# An antibody Fv against a Rhizobiaceae toxin

The target is a toxin from a Rhizobiaceae bacterium, or possibly one domain of it.

Target sequence: MARYRLSRIADQKIESIYEYSILRFGEAQADSYFLGLHDLFELLASNPLMGQEEPELGDGIRRFLYEAHIVFYRPMSDGVLILDLKGVRQR

The site is a largely helical surface where the acidic Asp11, Glu15, Glu19, Glu27, Asp31, Asp39 and Glu42 lie among Tyr18, Ile22, Leu23, Phe34, Leu35 and His38. A strand carrying Arg3 and Tyr4 borders it.

Starting Fv: VH: EVQLQQSGPGLVKPSQTLSLTCAISGDSVSRVAVSWNWIRQSPSRGLEWLGRTYYTTKWNNDYAVSVKSRITINPDTSKNQFSLQLNSVTPEDTAVYYCARARKRVVSRRFYYTIDVWGQGTMVTVSS VL: QAVVTQPASVSGSPGQSITISCTGTSSDVRVLDGVSWYQQHPGKAPKLIIYEVDRRPSGISYRFSGSKSGNTASLTISGLQAEDEANYYCSSGQIPISFGGGTKVTVL

Co-folded model of the target and the binder:
Amino acid sequence: MARYRLSRIADQKIESIYEYSILRFGEAQADSYFLGLHDLFELLASNPLMGQEEPELGDGIRRFLYEAHIVFYRPMSDGVLILDLKGVRQR
Amino acid sequence: EVQLQQSGPGLVKPSQTLSLTCAISGDSVSRVAVSWNWIRQSPSRGLEWLGRTYYTTKWNNDYAVSVKSRITINPDTSKNQFSLQLNSVTPEDTAVYYCARARKRVVSRRFYYTIDVWGQGTMVTVSS
Amino acid sequence: QAVVTQPASVSGSPGQSITISCTGTSSDVRVLDGVSWYQQHPGKAPKLIIYEVDRRPSGISYRFSGSKSGNTASLTISGLQAEDEANYYCSSGQIPISFGGGTKVTVL
Repeated sequence: MARYRLSRIADQKIESIYEYSILRFGEAQADSYFLGLHDLFELLASNPLMGQEEPELGDGIRRFLYEAHIVFYRPMSDGVLILDLKGVRQR
Repeated sequence: EVQLQQSGPGLVKPSQTLSLTCAISGDSVSRVAVSWNWIRQSPSRGLEWLGRTYYTTKWNNDYAVSVKSRITINPDTSKNQFSLQLNSVTPEDTAVYYCARARKRVVSRRFYYTIDVWGQGTMVTVSS
Repeated sequence: QAVVTQPASVSGSPGQSITISCTGTSSDVRVLDGVSWYQQHPGKAPKLIIYEVDRRPSGISYRFSGSKSGNTASLTISGLQAEDEANYYCSSGQIPISFGGGTKVTVL
């Protein structure tokens, strides 16, 4: 079965974003958001090429928008490696 | 580095209240996405989770069913500590008591809690 | 309600690999997806050695590894050493937190 893995950077950012989300929106909303984020990671693992190529960040890197965050990842032979997350900039 | 330092009496008489305190250094008792736990260990029952306190936008508690009627776990944000009170103790409450931090994590659409820091342990004997 | 079981003891010779099992009693195999393992030497507090099946905290030897298949999680200690002699506990990591009965590892 295809897998996702988190880089150290992505893992730390997910934790920080989760903590921020609890403080700003409450635990129930933060939980819902992050369960959905991990559902996206499973979907990317099963469909490694569905994200948009991001050649400026490096060979093989792709991006996918999930609500308020852009997920950066690399396809792997057995799924994907989640590299980083960045918040969507607002005006 | 996060460290948990326990304090409290090691001998308690039957029917009295067991009281322990856990001081936190390197972290805040009000940090979100963690919980502050009490766990005890005896030869007959092994490791037994008693309960936790944790902060989100408010303070929350969860207690093990076996002790729910007798237990209170309270944070103290001004001292960066949390406490255990276990009322009406009997000799069956004799154990080594640990405080512990657990981290909340998401794995496979579920939340899991991993204990990543333990206090040094306090041997509590309940005896006449 | 996740309850896990472990063998009472496992032994091995120095340099060998040993495996400790942690078997869930629930029909939901996802209960073990967050399994953690703790090492406890006599007179000491437990210490986290593996979390989320196969993740190793900073400072934990590469000789410790974890895996899961169906309703059984496994802790493997490779290159067994005298200091690995201790009790090992698994936990499903769900609230209310429960621990296995522990496995005593003996180095022969």

Binder residues are marked HC (heavy chain) or LC (light chain) and numbered sequentially along each chain; unmarked residues are the target's. All structures and outcomes here are computed predictions, and real binding may differ. Each round modifies the current lead, initially the starting Fv.

## Round 1: HC Tyr55Thr, Lys104Leu and Phe111Trp

HC tyrosine 55 changes to threonine, lysine 104 to leucine and phenylalanine 111 to tryptophan. HC Tyr55 has no stable contact. HC Lys104 packs and hydrogen-bonds with Tyr18 and forms salt bridges to Glu27 and Asp31, while HC Phe111 rests on Asp31 and Leu35.

The variant is predicted to bind far worse and cannot be placed reliably. Losing the lysine's charge is a plausible cause, though the changes cannot be separated.

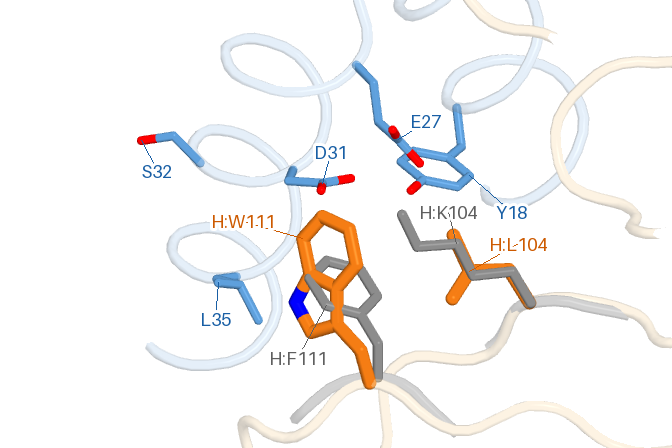
HC Phe111Trp and Lys104Leu are overlaid on the lead's pose near Tyr18, Glu27, Asp31 and Leu35, with old side chains gray, new ones orange and target residues blue. Each close-up shows one of several predicted models, with close polar atoms joined by dashes; the discussion ignores those that don't recur across predictions.

## Round 2: HC Thr56Asn

HC threonine 56 to asparagine alters a CDR-H2 residue lying against Ile22 and Glu27. Computed binding goes down sharply, leaving no dependable pose. Asparagine lacks threonine's methyl group and branched shape, which may matter beside Ile22.

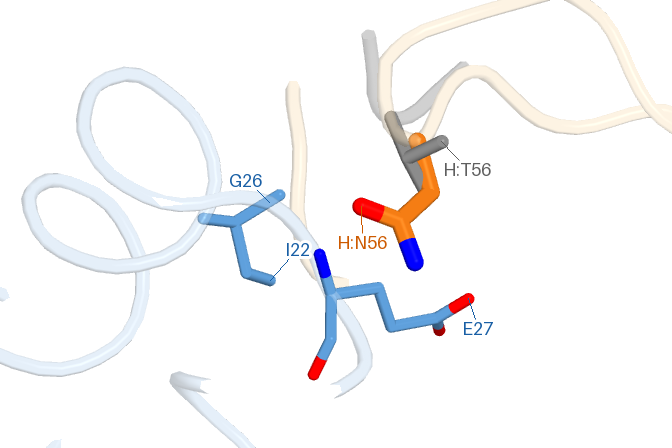
HC Thr56Asn is overlaid on the lead's pose beside Ile22 and Glu27.

## Round 3: HC Tyr54Val

HC tyrosine 54 to valine removes a ring that only grazes Glu27. The change is predicted to be neutral and is not kept. Valine makes no lasting contact, although HC Val106 gains Leu35 and HC Phe111 gains Phe34. The ring seems to contribute little.

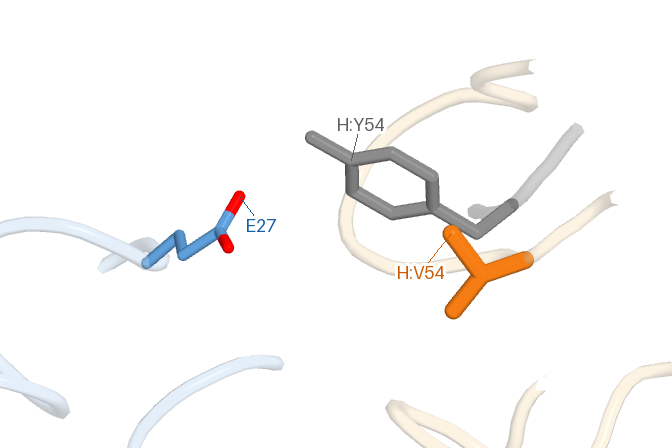
HC Tyr54Val is shown with Glu27.

## Round 4: HC Arg31Trp

HC arginine 31 to tryptophan replaces a CDR-H1 salt-bridge partner of Glu15 and Glu19. The variant is predicted to bind worse, and its pose is uncertain. An uncharged indole probably cannot substitute for a cation between these carboxylates.

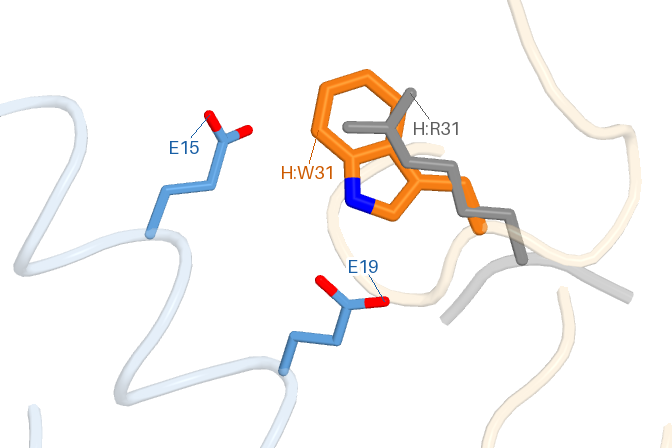
HC Arg31Trp is shown with Glu15 and Glu19.

## Round 5: HC Val32Met, Ala33Trp and Lys104Asn

HC valine 32 changes to methionine, alanine 33 to tryptophan and lysine 104 to asparagine. The valine touches Glu19, Ile22 and Leu23, the alanine touches Tyr18, and the lysine links Tyr18, Glu27 and Asp31.

Together they are predicted to be strongly deleterious, and no clear pose emerges. Crowding in CDR-H1, the lost charge, or both could be responsible.

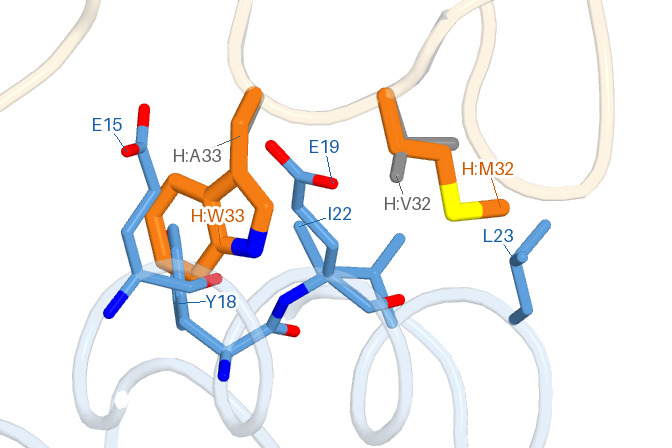
HC Ala33Trp and Val32Met are overlaid on the lead's pose near Tyr18, Glu19, Ile22 and Leu23.

## Round 6: HC Tyr55Lys, Arg110Gly and Phe111Asp

HC tyrosine 55 changes to lysine, arginine 110 to glycine and phenylalanine 111 to aspartate. The tyrosine has no regular partner, the arginine brushes Leu35, and the phenylalanine covers Asp31 and Leu35.

Computed binding falls steeply, with no trustworthy placement. A carboxylate beside Asp31 could be repelled and would pack poorly with Leu35, but its share of the loss is unknown.

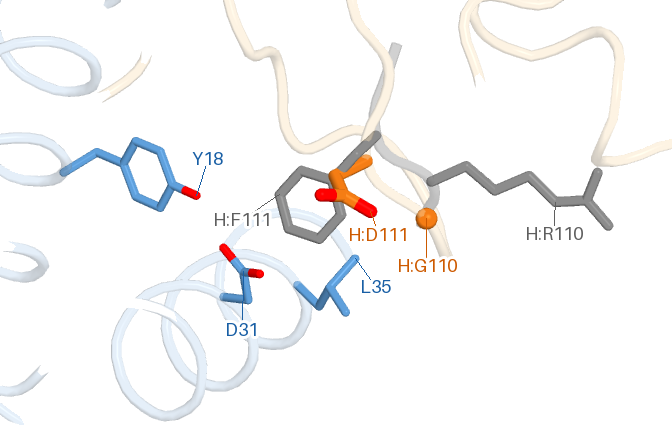
HC Phe111Asp and Arg110Gly are shown with Tyr18, Asp31 and Leu35.

## Round 7: HC Lys104Arg

HC lysine 104 to arginine conserves the charge facing Tyr18, Glu27 and Asp31. The variant is predicted to bind worse. Arginine makes the same kinds of contact with the same partners, so these do not explain the decline. Its broader guanidinium group may fit less comfortably.

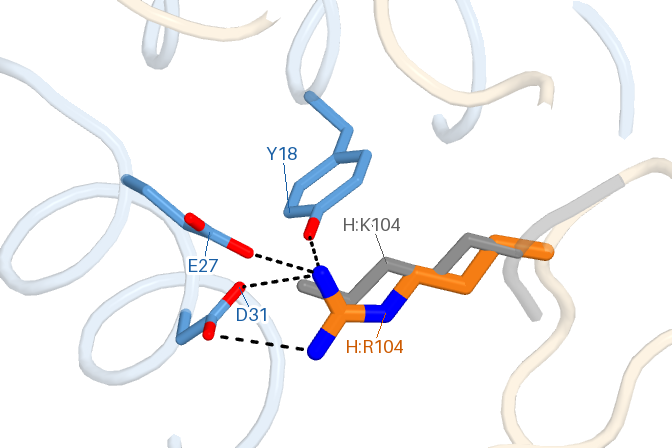
HC Lys104Arg is shown with Tyr18, Glu27 and Asp31.

## Round 8: HC Ala33Gly

HC alanine 33 to glycine removes the methyl group that meets Tyr18. Computed binding goes down markedly, and the pose becomes unreliable. Glycine gives up nonpolar contact and may also loosen CDR-H1.

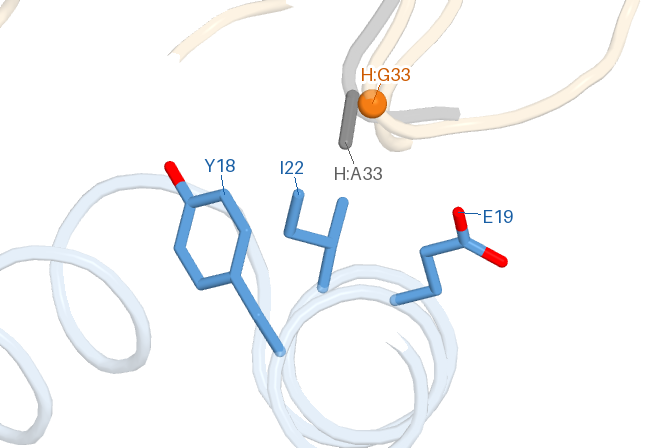
HC Ala33Gly is overlaid on the lead's pose near Tyr18, Glu19 and Ile22.

## Round 9: HC Tyr55Arg

HC tyrosine 55 to arginine adds charge at a position with no consistent target contact. Computed binding stays level, and the lead is unchanged.

The arginine only skims Leu23. Elsewhere, HC Val106 gains Leu35, HC Phe111 gains Phe34, and LC Arg55 approaches the like-charged Arg3. Extra positive charge appears to offer little without an acidic partner.

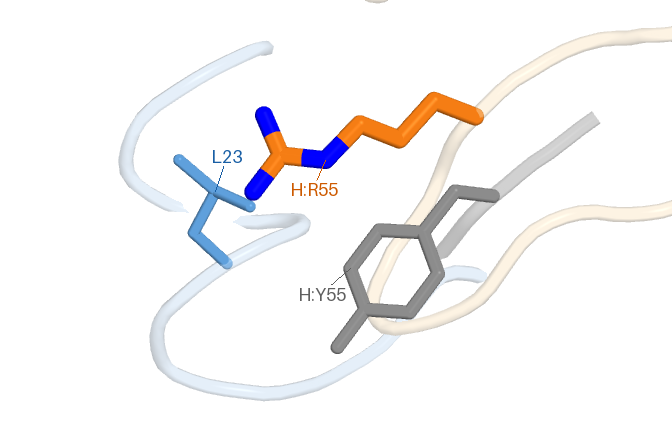
HC Tyr55Arg is shown with Leu23.

## Round 10: HC Arg109His

HC arginine 109 to histidine alters a CDR-H3 residue that lies against Asp39 and forms a salt bridge with it. The variant is predicted to bind better and becomes the current lead.

Histidine hydrogen-bonds to Asp39 and packs against both it and Leu35, which HC Val106 now also reaches. The compact ring seems to satisfy the carboxylate while covering its hydrophobic neighbor, outweighing the lost salt bridge.

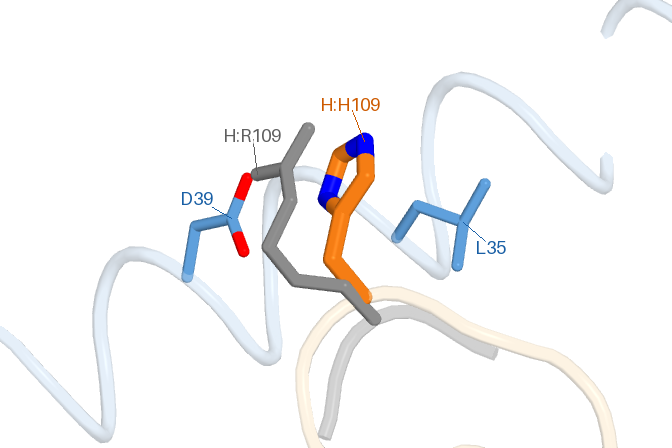
HC Arg109His is shown with Leu35 and Asp39.

## Round 11: HC Ala33Ile

HC alanine 33 to isoleucine enlarges the side chain touching Tyr18. The change is predicted to be neutral and is set aside. Isoleucine contacts Glu15 and Glu19 as well as Tyr18, so there is evidently room, but covering charged groups with a nonpolar side chain may bring little net gain.

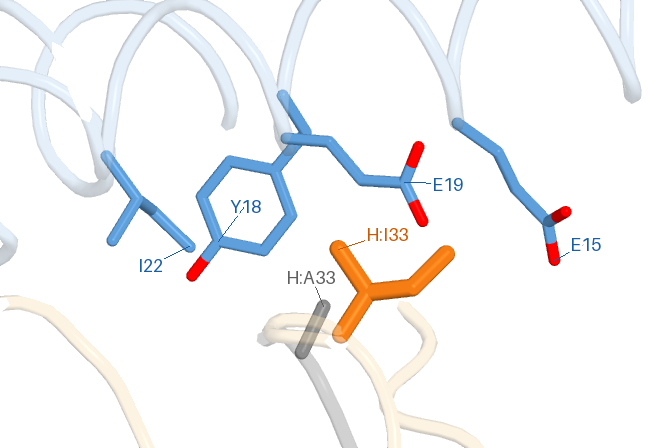
HC Ala33Ile is shown with Glu15, Tyr18, Glu19 and Ile22.

## Round 12: LC Asp54Thr

LC aspartate 54 to threonine removes the CDR-L2 charge paired with Arg3. Computed binding is about the same, and the lead keeps its aspartate. Threonine has no persistent contact, suggesting that this salt bridge adds little, as is common where water competes for the charges.

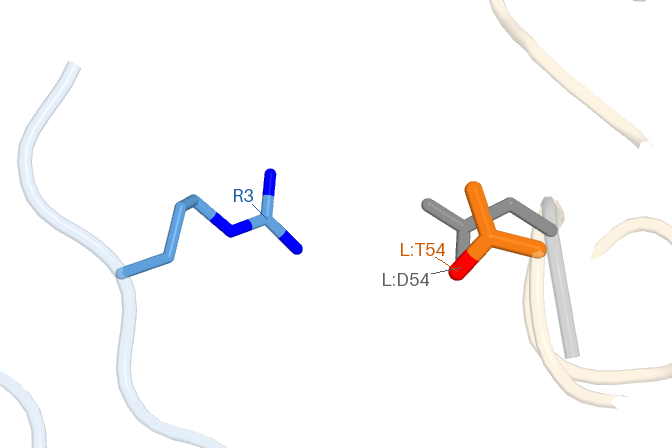
LC Asp54Thr is shown with Arg3.

## Round 13: HC Tyr54Ile and Tyr55Trp, LC Arg55Lys

HC tyrosine 54 changes to isoleucine, HC tyrosine 55 to tryptophan and LC arginine 55 to lysine. In the current lead, the tyrosines lightly touch Glu27 and Leu23 respectively, and the arginine forms a salt bridge with Asp11.

The combination is predicted to be deleterious. None of the new residues holds a target contact. Since each tyrosine has tolerated a replacement, the lost Asp11 bridge is a reasonable but unproven explanation.

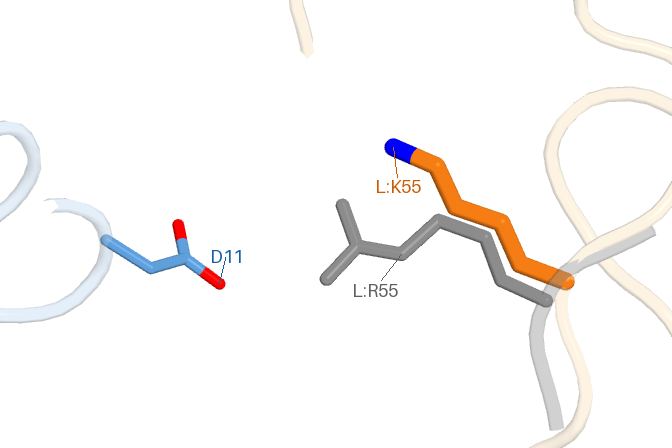
LC Arg55Lys is shown with Asp11.

## Round 14: HC Thr56Ile

HC threonine 56 to isoleucine puts more hydrocarbon where the threonine meets Ile22 and Glu27. The variant is predicted to bind much worse, without a settled pose. With asparagine also disfavored, the position seems to need threonine's particular combination of small size, methyl and hydroxyl.

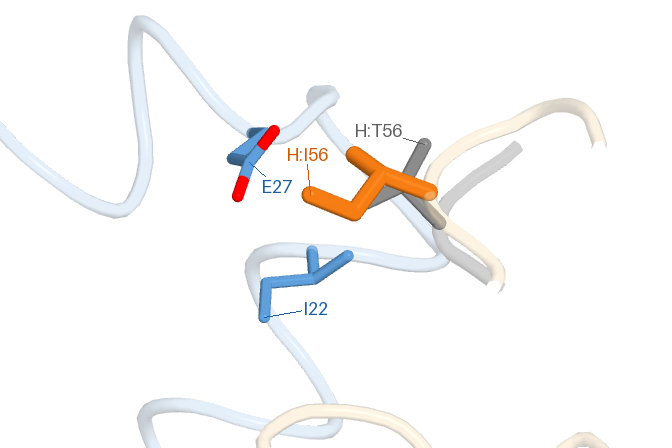
HC Thr56Ile is overlaid on the lead's pose beside Ile22 and Glu27.

## Round 15: HC Ala33His

HC alanine 33 to histidine exchanges the methyl against Tyr18 for an imidazole. The change is predicted to be strongly deleterious, and the complex is poorly defined. A rigid, polar ring may be ill suited to a space that accepts aliphatic alanine and isoleucine.

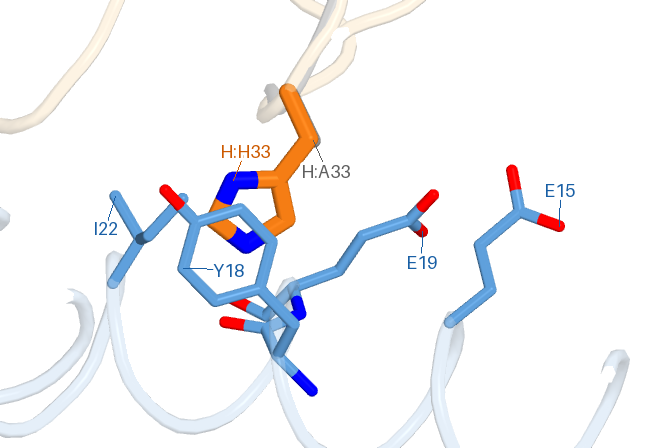
HC Ala33His is overlaid on the lead's pose near Glu15, Tyr18, Glu19 and Ile22.

## Round 16: HC Arg105Tyr

HC arginine 105 to tyrosine replaces the CDR-H3 salt-bridge partner of Asp11. Computed binding drops greatly, and no convincing pose remains. Tyrosine can donate a hydrogen bond but cannot balance the aspartate's charge, so this pairing likely helps anchor the loop.

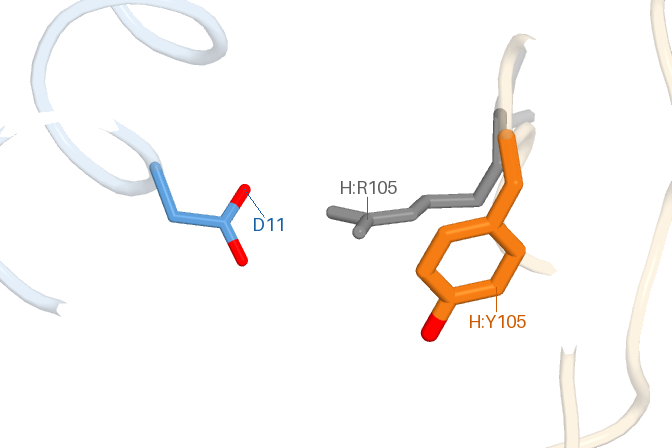
HC Arg105Tyr is overlaid on the lead's pose beside Asp11.

## Round 17: HC Ala33Leu

HC alanine 33 to leucine lengthens the side chain resting on Tyr18. The change is predicted to be beneficial and joins HC His109 in the current lead.

Leucine packs against Glu15, Tyr18 and Phe34. Its surroundings shift: HC Val32 trades Ile22 and Leu23 for Tyr18, HC Thr57 gains Ile22, and HC Arg31 loses Glu19. Branching farther from the backbone than isoleucine, leucine may fill this space more comfortably.

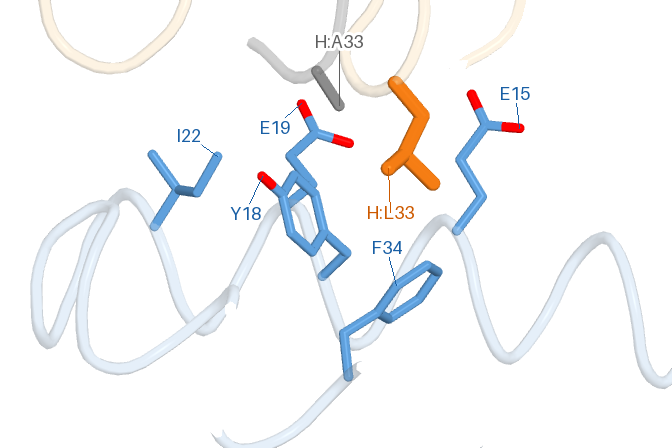
HC Ala33Leu is shown with Glu15, Tyr18, Glu19, Ile22 and Phe34.

## Round 18: HC Ser108Gly and Arg110Gln, LC Gly93Asn

HC serine 108 changes to glycine, HC arginine 110 to glutamine and LC glycine 93 to asparagine. The serine has a backbone hydrogen bond with Glu42, the arginine grazes Leu35, and the glycine has no stable contact.

Computed binding goes up, and all three changes are carried forward. HC Gly108 now makes its backbone hydrogen bond with Tyr4, HC Gln110 still only brushes Leu35, and LC Asn93 finds no partner. Glycine may let the loop tip reposition, but no single change can be credited.

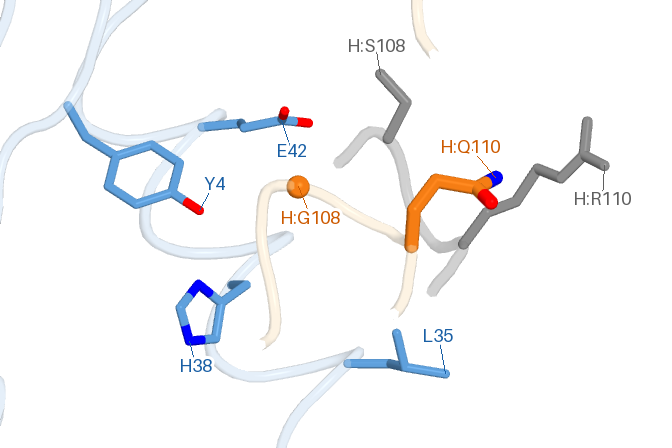
HC Ser108Gly and Arg110Gln are shown with Tyr4, Leu35, His38 and Glu42.

## The resulting design

The best design carries HC Leu33, Gly108, His109 and Gln110 with LC Asn93. It is predicted to bind far better than the starting Fv, with a confidently modelled interface.

Final Fv: VH: EVQLQQSGPGLVKPSQTLSLTCAISGDSVSRVLVSWNWIRQSPSRGLEWLGRTYYTTKWNNDYAVSVKSRITINPDTSKNQFSLQLNSVTPEDTAVYYCARARKRVVGHQFYYTIDVWGQGTMVTVSS VL: QAVVTQPASVSGSPGQSITISCTGTSSDVRVLDGVSWYQQHPGKAPKLIIYEVDRRPSGISYRFSGSKSGNTASLTISGLQAEDEANYYCSSNQIPISFGGGTKVTVL

In this model HC Leu33 meets Glu15, Tyr18, Glu19 and Ile22 rather than Phe34. HC Val32 returns to Ile22 and Leu23, and HC Arg31 pairs with Glu19, so some shifts seen in round 17 do not persist.

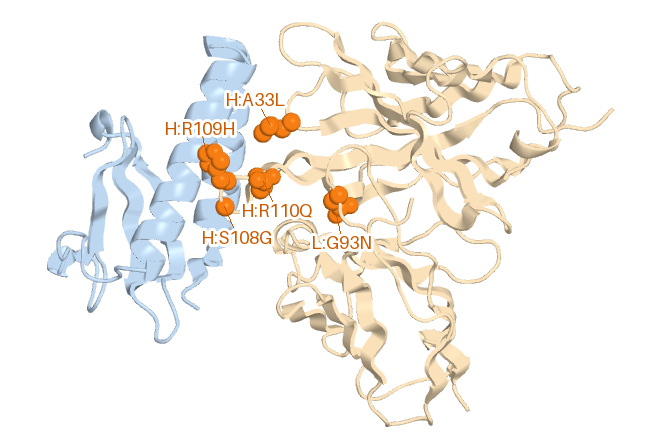
The whole final complex is shown with the target pale blue, the binder pale orange and side chains that differ from the start as orange spheres.

## What this target wants from a binder

The predictions favor cations aimed at specific carboxylates: HC Arg31 at Glu19, HC Arg105 at Asp11 and HC Lys104, in preference to arginine, at Glu27 and Asp31. HC Arg103 at Glu15 and LC Arg55 at Asp11 extend this network, though neither is changed alone. Beside Asp39 and Leu35, histidine is preferred to arginine at HC 109.

Between the charges, the predictions favor closely fitted side chains: leucine at HC 33 against Tyr18, and threonine at HC 56 against Ile22 and Glu27. HC Val32, Val106 and Phe111 supply further packing, with their individual importance untested. HC Gly108, HC Gln110 and LC Asn93 are supported only as a set, while HC 54, HC 55 and LC 54 each tolerate a substitution without predicted gain.

The predictions argue against uncharged replacements at HC 31, 104 and 105, glycine or rings at HC 33, and asparagine or isoleucine at HC 56.